# Recognition of the Caspase-10 Death Effector Domain by a Helical Minibinder

The surface covered by this 89-residue minibinder lies on a death effector domain of human caspase-10. Two helical segments and a loop form a hydrophobic patch with charged and polar side chains around its rim.

Target sequence: LFRNLLYELSEGIDSENLKDMIFLLKDSLPKTEMTSLSFLAFLEKQGKIDEDNLTCLEDLCKTVVPKLLRNIEK

Starting binder sequence: PSEVGLIVASPAFQRAARELSPRNLRRYRRYHRSYRAGEGEDDFGWQLMSVFFEAAEETSSPGLHREYWALIEAVASALIRAARRLAAQ

Predicted complex (target, then binder):
């Protein structure tokens, strides 16, 4: 269920959206190029998101890709 | 054989795995055993990325850092392709 949400979000984040999200988080991310799925997996590994806490991702989407908020709120 | 299974069998993976810390090597071996037993194939790709995230953070070698991230991205691409195939059924 949580994995399916991440797959859906990864499809909805294009390369420009991803750059914007990475910029907003810049100091906490590795200095390497990522895809949308690896970015989301990294956020989960860092503990910034999990099945019970999506606040960080909601804030990023609200700023960068508001249409994806529907996917998160379900 | 899944694409993630092919990645694990690849020479690039084997070279990178030899450089894993003892802790990360134990994590990989546990995940790989479950994968070979047919348990949680969908989780194995995510588990591999987790191992390589830590390996990339631990190394001071720019070459190994690039290799670990290349493997992370290969696994992520394989997972996306698998998810797309299931959605198309």
């Amino acid at each position: 269920l949580f994995r399916n949400l991440l797959y859906e979000l990864s499809e909805g984040i294009d390369s420009e959206n991803l750059k914007d999200m990475i910029f907003l988080l810049k100091d906490s991310l590795p200095k390497t190029e990522m895809t949308s799925l690896s970015f989301l997996a990294f956020l989960e590994k860092q503990g910034k998101i999990d099945e019970d806490n999506l606040t960080c991702l909601e804030d990023l989407c609200k700023t960068v890709v508001p249409k994806l908020l529907r996917n998160i709120e379900k | 054989p899944s694409e993630v299974g092919l990645i694990v069998a690849s020479p690039a993976f084997q070279r990178a795995a030899r450089e894993l810390s003892p802790r990360n090597l134990r994590r990989y071996r546990r995940y790989h055993r479950s994968y070979r037993a047919g348990e949680g194939e969908d989780d194995f790709g995510w588990q591999l990325m987790s191992v390589f995230f830590e390996a990339a953070e631990e190394t001071s070698s720019p070459g190994l850092h690039r290799e670990y991230w290349a493997l992370i991205e290969a696994v992520a691409s394989a997972l996306i392709r698998a998810a797309r195939r299931l959605a198309a059924q």

Target residues L6, Y7, L37, A41 and F42 make up the patch, bordered by R3, E11, K45 and the loop from P30 to T35. The binder meets them with its fourth and fifth helices. All structures and changes in binding described here come from computation, with no laboratory measurement behind them. Each variant is built from, and compared with, the best design so far, called the parent sequence.

## 1. W46Y/R84A

The W46Y/R84A variant is predicted to bind far less strongly. In the parent, W46 on helix 4 lies against target R3, L6, Y7, L37 and A41 and hydrogen-bonds to Y7, while R84 on helix 5 forms a salt bridge with target E11. The variant has no reliable modelled position, so the smaller ring, the missing charge or both could be responsible.

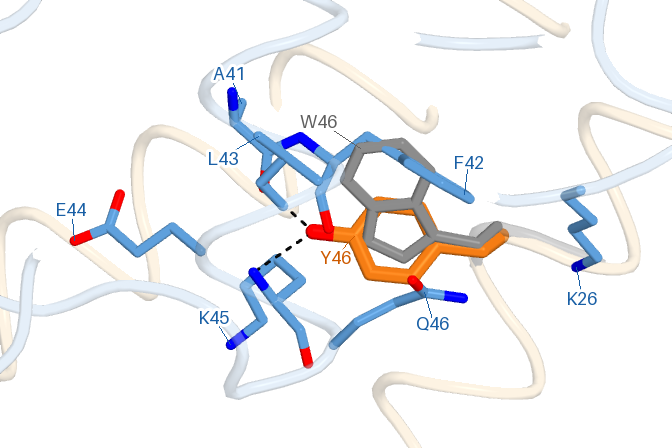
W46Y near target A41, F42 and K45, with the old binder laid onto the new pose; the old side chain is gray, the new one orange and target residues blue. Each close-up shows one of several predicted models, with close polar atoms joined by dashes; the discussion ignores those that don't recur across predictions.

## 2. W46E/L79I

Our calculations indicate that W46E/L79I strongly disfavors complex formation. Glutamate replaces the broad indole with a charge poorly suited to a largely nonpolar site, and isoleucine reshapes a helix 5 side chain that rests on target Y7 and L37. Losing tryptophan is the likelier cause, but no dependable structure emerges to show it.

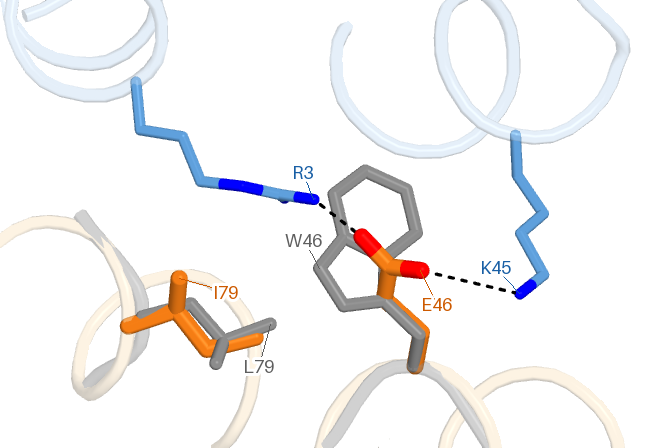
W46E/L79I with target R3 and K45, the old binder laid onto the new pose.

## 3. W46Y/W69Q

Predicted binding after W46Y/W69Q is greatly reduced. Besides W46, the binder gives up W69, which extends from helix 5 to target loop residues P30, T32 and M34, and its placement becomes uncertain. These losses suggest a need for large aromatic surfaces, although neither tryptophan is changed alone.

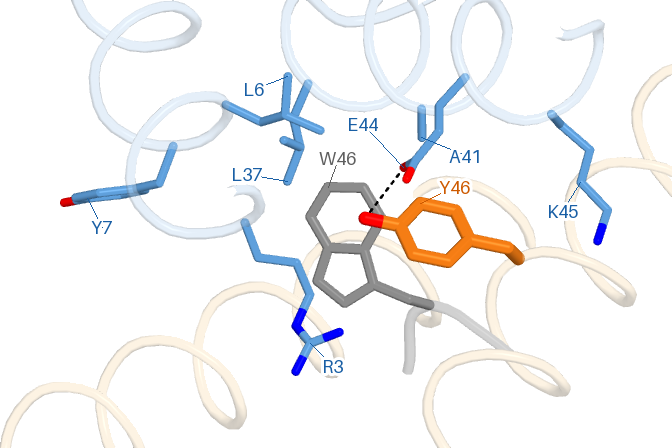
W46Y among target R3, L6, Y7, L37 and A41.

## 4. G5A/I80E

The G5A/I80E variant is expected to bind about as strongly as the parent sequence, which is retained. Binder position 5, in helix 1, makes no lasting target contact. On helix 5, E80 keeps isoleucine's contact with target L37 and adds a hydrogen bond to its backbone. Elsewhere, salt bridges to target R3 and K31 appear while some packing disappears, and these changes may cancel.

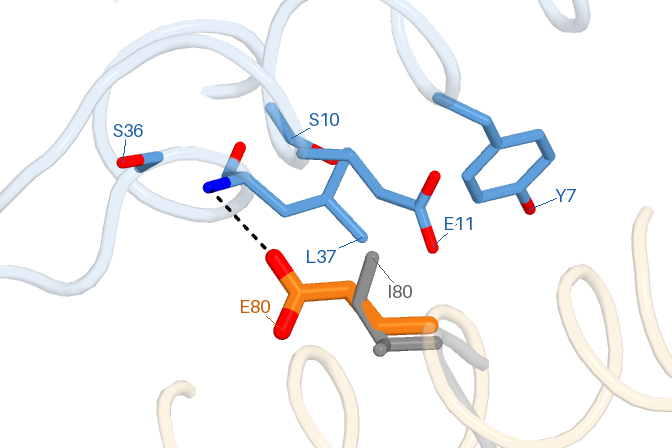
I80E beside target Y7, S10, E11 and L37.

## 5. W69L/L79V

The calculations indicate that W69L/L79V disfavors association. L69 reaches target P30 and K31 but not T32 or M34, and V79 keeps target L37 but loses Y7. Binder W46 also parts from target Y7. Although binder F53 gains contacts toward the loop, they apparently cannot compensate for the smaller side chains.

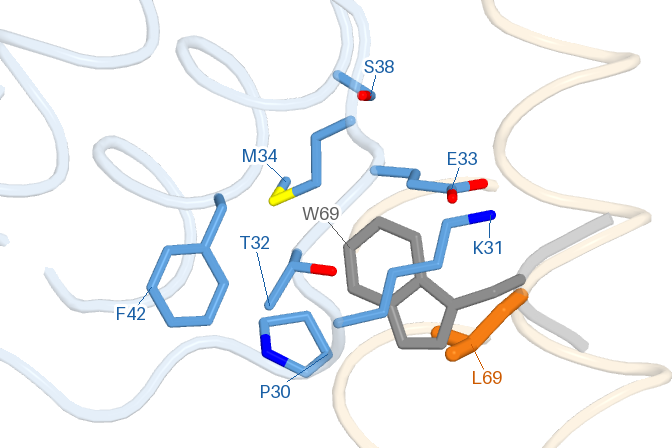
W69L at the target loop from P30 to M34.

## 6. E57G/E73N

Modelled binding after E57G/E73N is greatly improved, and this variant becomes the parent sequence. On helix 4, glycine removes a glutamate that only grazes target F42 and Q46. On helix 5, N73 preserves packing with target M34 and T35 and a hydrogen bond to S38, but exchanges hydrogen bonding to T35 for a bond to the backbone of E33.

Binder D42 also gains a salt bridge to target R3, and binder S50 a hydrogen bond to target K45. A short neutral amide may suit the loop near acidic E33 better than a carboxylate does, though either mutation could supply the gain.

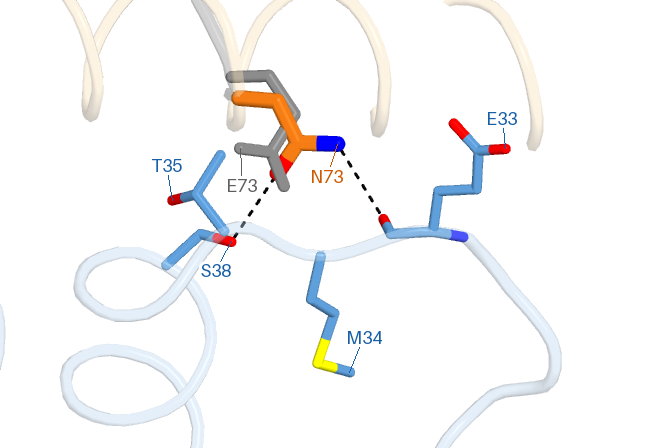
E73N with target E33, M34, T35 and S38.

## 7. D43Q/W69D

The D43Q/W69D variant is predicted to bind much more weakly, and it cannot be placed with confidence. Glutamine removes the helix 4 charge that pairs with target R3. Aspartate replaces an indole that now covers target P30, T32, M34 and F42. A small anion is probably a poor partner for that mostly nonpolar surface, but the lost salt bridge may also matter.

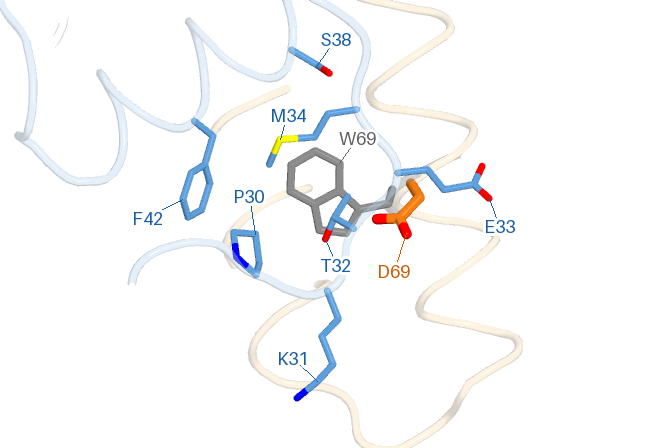
W69D near target P30, T32, M34 and F42.

## 8. R27D/I72N

By our calculations, R27D/I72N disfavors complex formation. R27 on binder helix 3 sits near the like charge of target K45, yet D27 makes no lasting contact in its place. Position 72 on helix 5 only brushes target S38 with either side chain. These local contacts do not explain the decline, which may involve packing lost elsewhere, at target Y7 and E11.

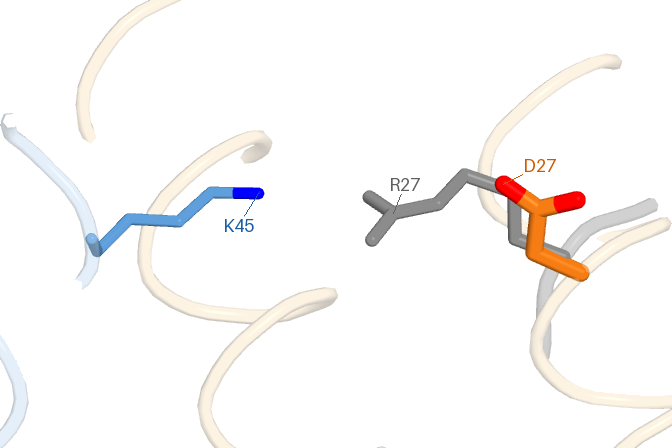
R27D and target K45.

## 9. S10T/I80L

Computed binding after S10T/I80L is slightly improved, and both mutations are carried forward. Binder position 10 lies in a loop with no steady hold on the target. Whereas I80 touches target L37, L80 lies against target Y7, S10 and E11, and binder D42 loses its links to target R3 and Y7. Leucine's branching may fit this edge of the patch a little better, though its effect is not isolated.

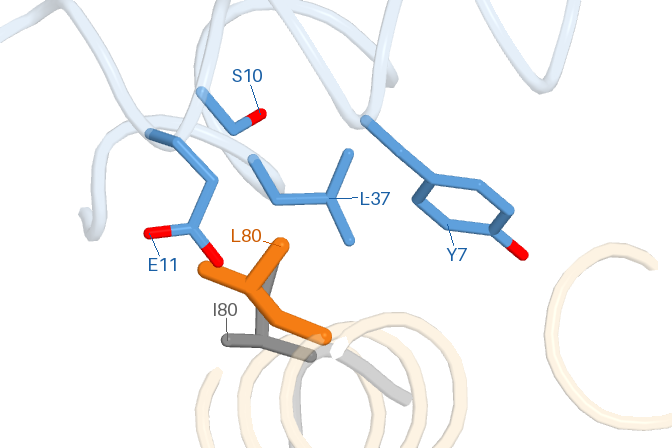
I80L with target Y7, S10, E11 and L37.

## 10. S50D/R84Y

The S50D/R84Y variant is expected to bind less strongly. On helix 4, D50 turns serine's hydrogen bond with target K45 into a salt bridge. Y84 makes the opposite exchange at target E11, and binder L80 loses contact with that glutamate. The ion pair at E11 may be the more valuable one, or D50 may crowd negative charge beside binder E54.

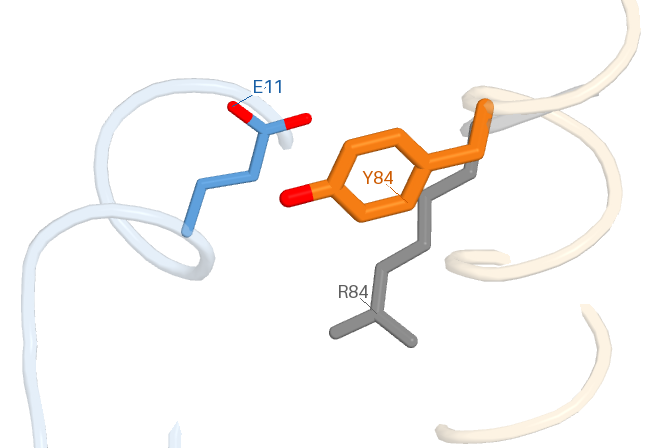
R84Y and target E11.

## 11. F53L/E54D

Our calculations indicate that F53L/E54D is roughly neutral toward complex formation, so the parent sequence stays. Both positions are on helix 4. Leucine covers target A41, F42 and K45 as phenylalanine does, and aspartate keeps the salt bridge to K45 while giving up packing against it. An aromatic ring seems dispensable at binder position 53.

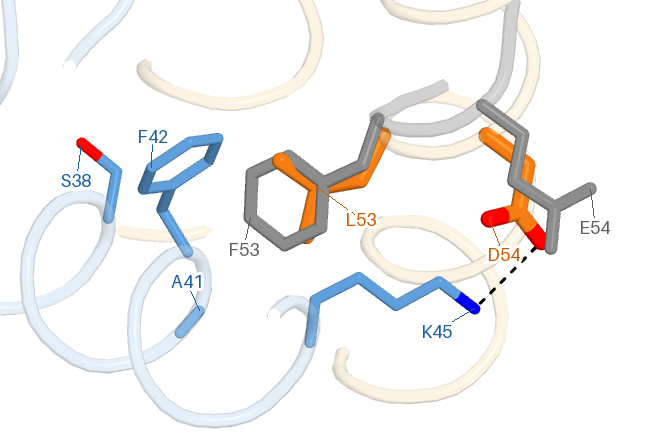
F53L/E54D facing target A41, F42 and K45.

## 12. A76Q/L80Y

Predicted binding after A76Q/L80Y is sharply reduced. In the parent, the methyl group of A76 on helix 5 sits against target L37 and S38, one turn from binder L80. Both replacements are larger and more polar and might hold the helix off the target, but the modelled arrangement is too uncertain to confirm this.

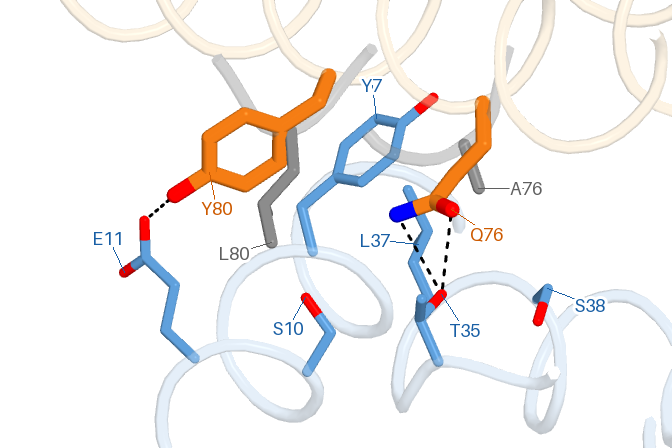
A76Q/L80Y with target Y7, S10, E11, L37 and S38.

## 13. S34R/E54D

The S34R/E54D variant is predicted to bind slightly more strongly and becomes the parent sequence. Position 34 on binder helix 3 has no persistent target contact before or after. D54 maintains the salt bridge to target K45, and binder D42 regains its bonds to target R3 and Y7. Since E54D also occurs in the neutral variant 11, the small gain cannot be assigned to it alone.

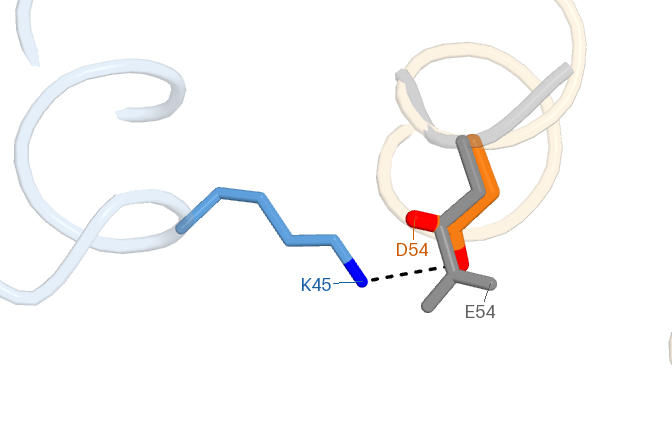
E54D and target K45.

## 14. R23E/T59S

The calculations find R23E/T59S about neutral toward association, and it is not kept. Neither binder position, 23 in helix 3 or 59 in a loop, engages the target with either side chain. An added hydrogen bond from binder N73 to the backbone of target T35 brings no evident advantage.

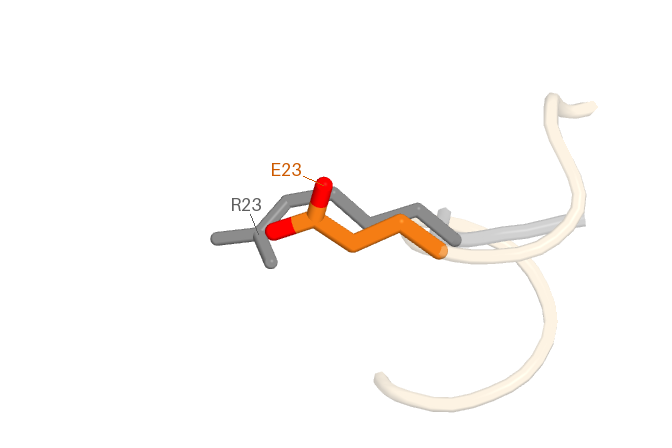
R23E, with no target residue close enough to be drawn.

## 15. S50T/F53Q

Modelled binding after S50T/F53Q is slightly reduced. T50 touches target K45 without serine's hydrogen bond, and Q53 keeps K45 but leaves target A41 and F42. Set beside the tolerated leucine, this suggests a mild preference for a nonpolar residue at binder position 53, although the lost hydrogen bond could also account for it.

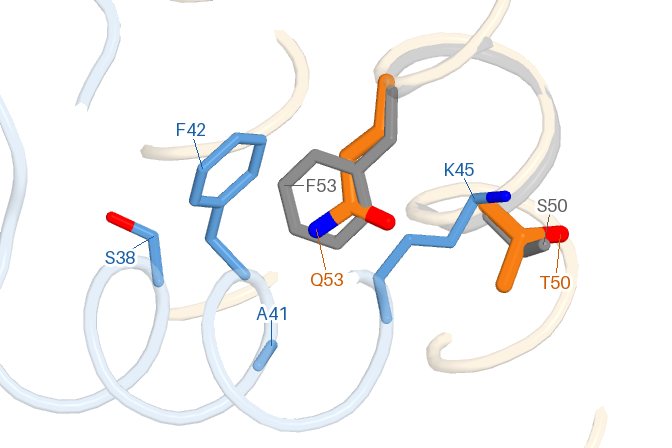
S50T/F53Q near target A41, F42 and K45.

## What the target asks of a binder

The best design is variant 13, which carries S10T/S34R/E54D/E57G/E73N/I80L and is predicted to bind far better than the starting design.

Final binder sequence: PSEVGLIVATPAFQRAARELSPRNLRRYRRYHRRYRAGEGEDDFGWQLMSVFFDAAGETSSPGLHREYWALINAVASALLRAARRLAAQ

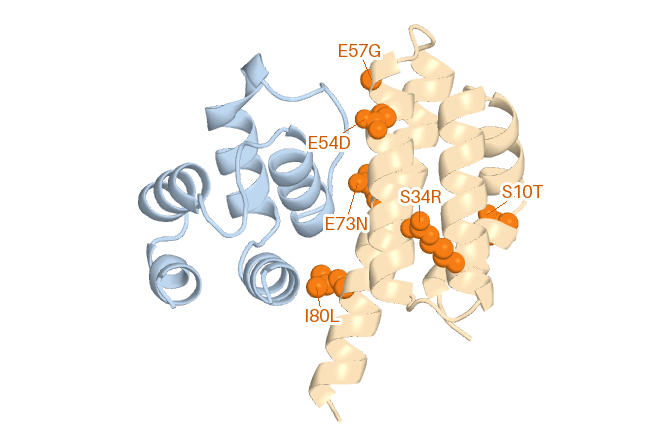
The whole final complex, with the target pale blue, the binder pale orange and side chains that differ from the start as orange spheres.

The predictions favor a hydrophobic center, with binder W46 over target L6, L37 and A41, and binder W69 against the target loop. They also favor phenylalanine or leucine at binder position 53, a small alanine at 76 and, more weakly, leucine at 80.

At the rim, the preferred design offers D42 and D43 to target R3, S50 and an acid at 54 to target K45, and R84 to target E11. Neutral N73 beside the target loop, together with G57, accompanies the largest predicted gain.

The calculations argue against shrinking either tryptophan, enlarging positions 76 and 80 together, or removing the charges at 43 and 84. Changing R27 and I72 together is also unfavorable, despite their marginal contacts. Because every variant pairs its mutations, each preference for a single position remains an inference.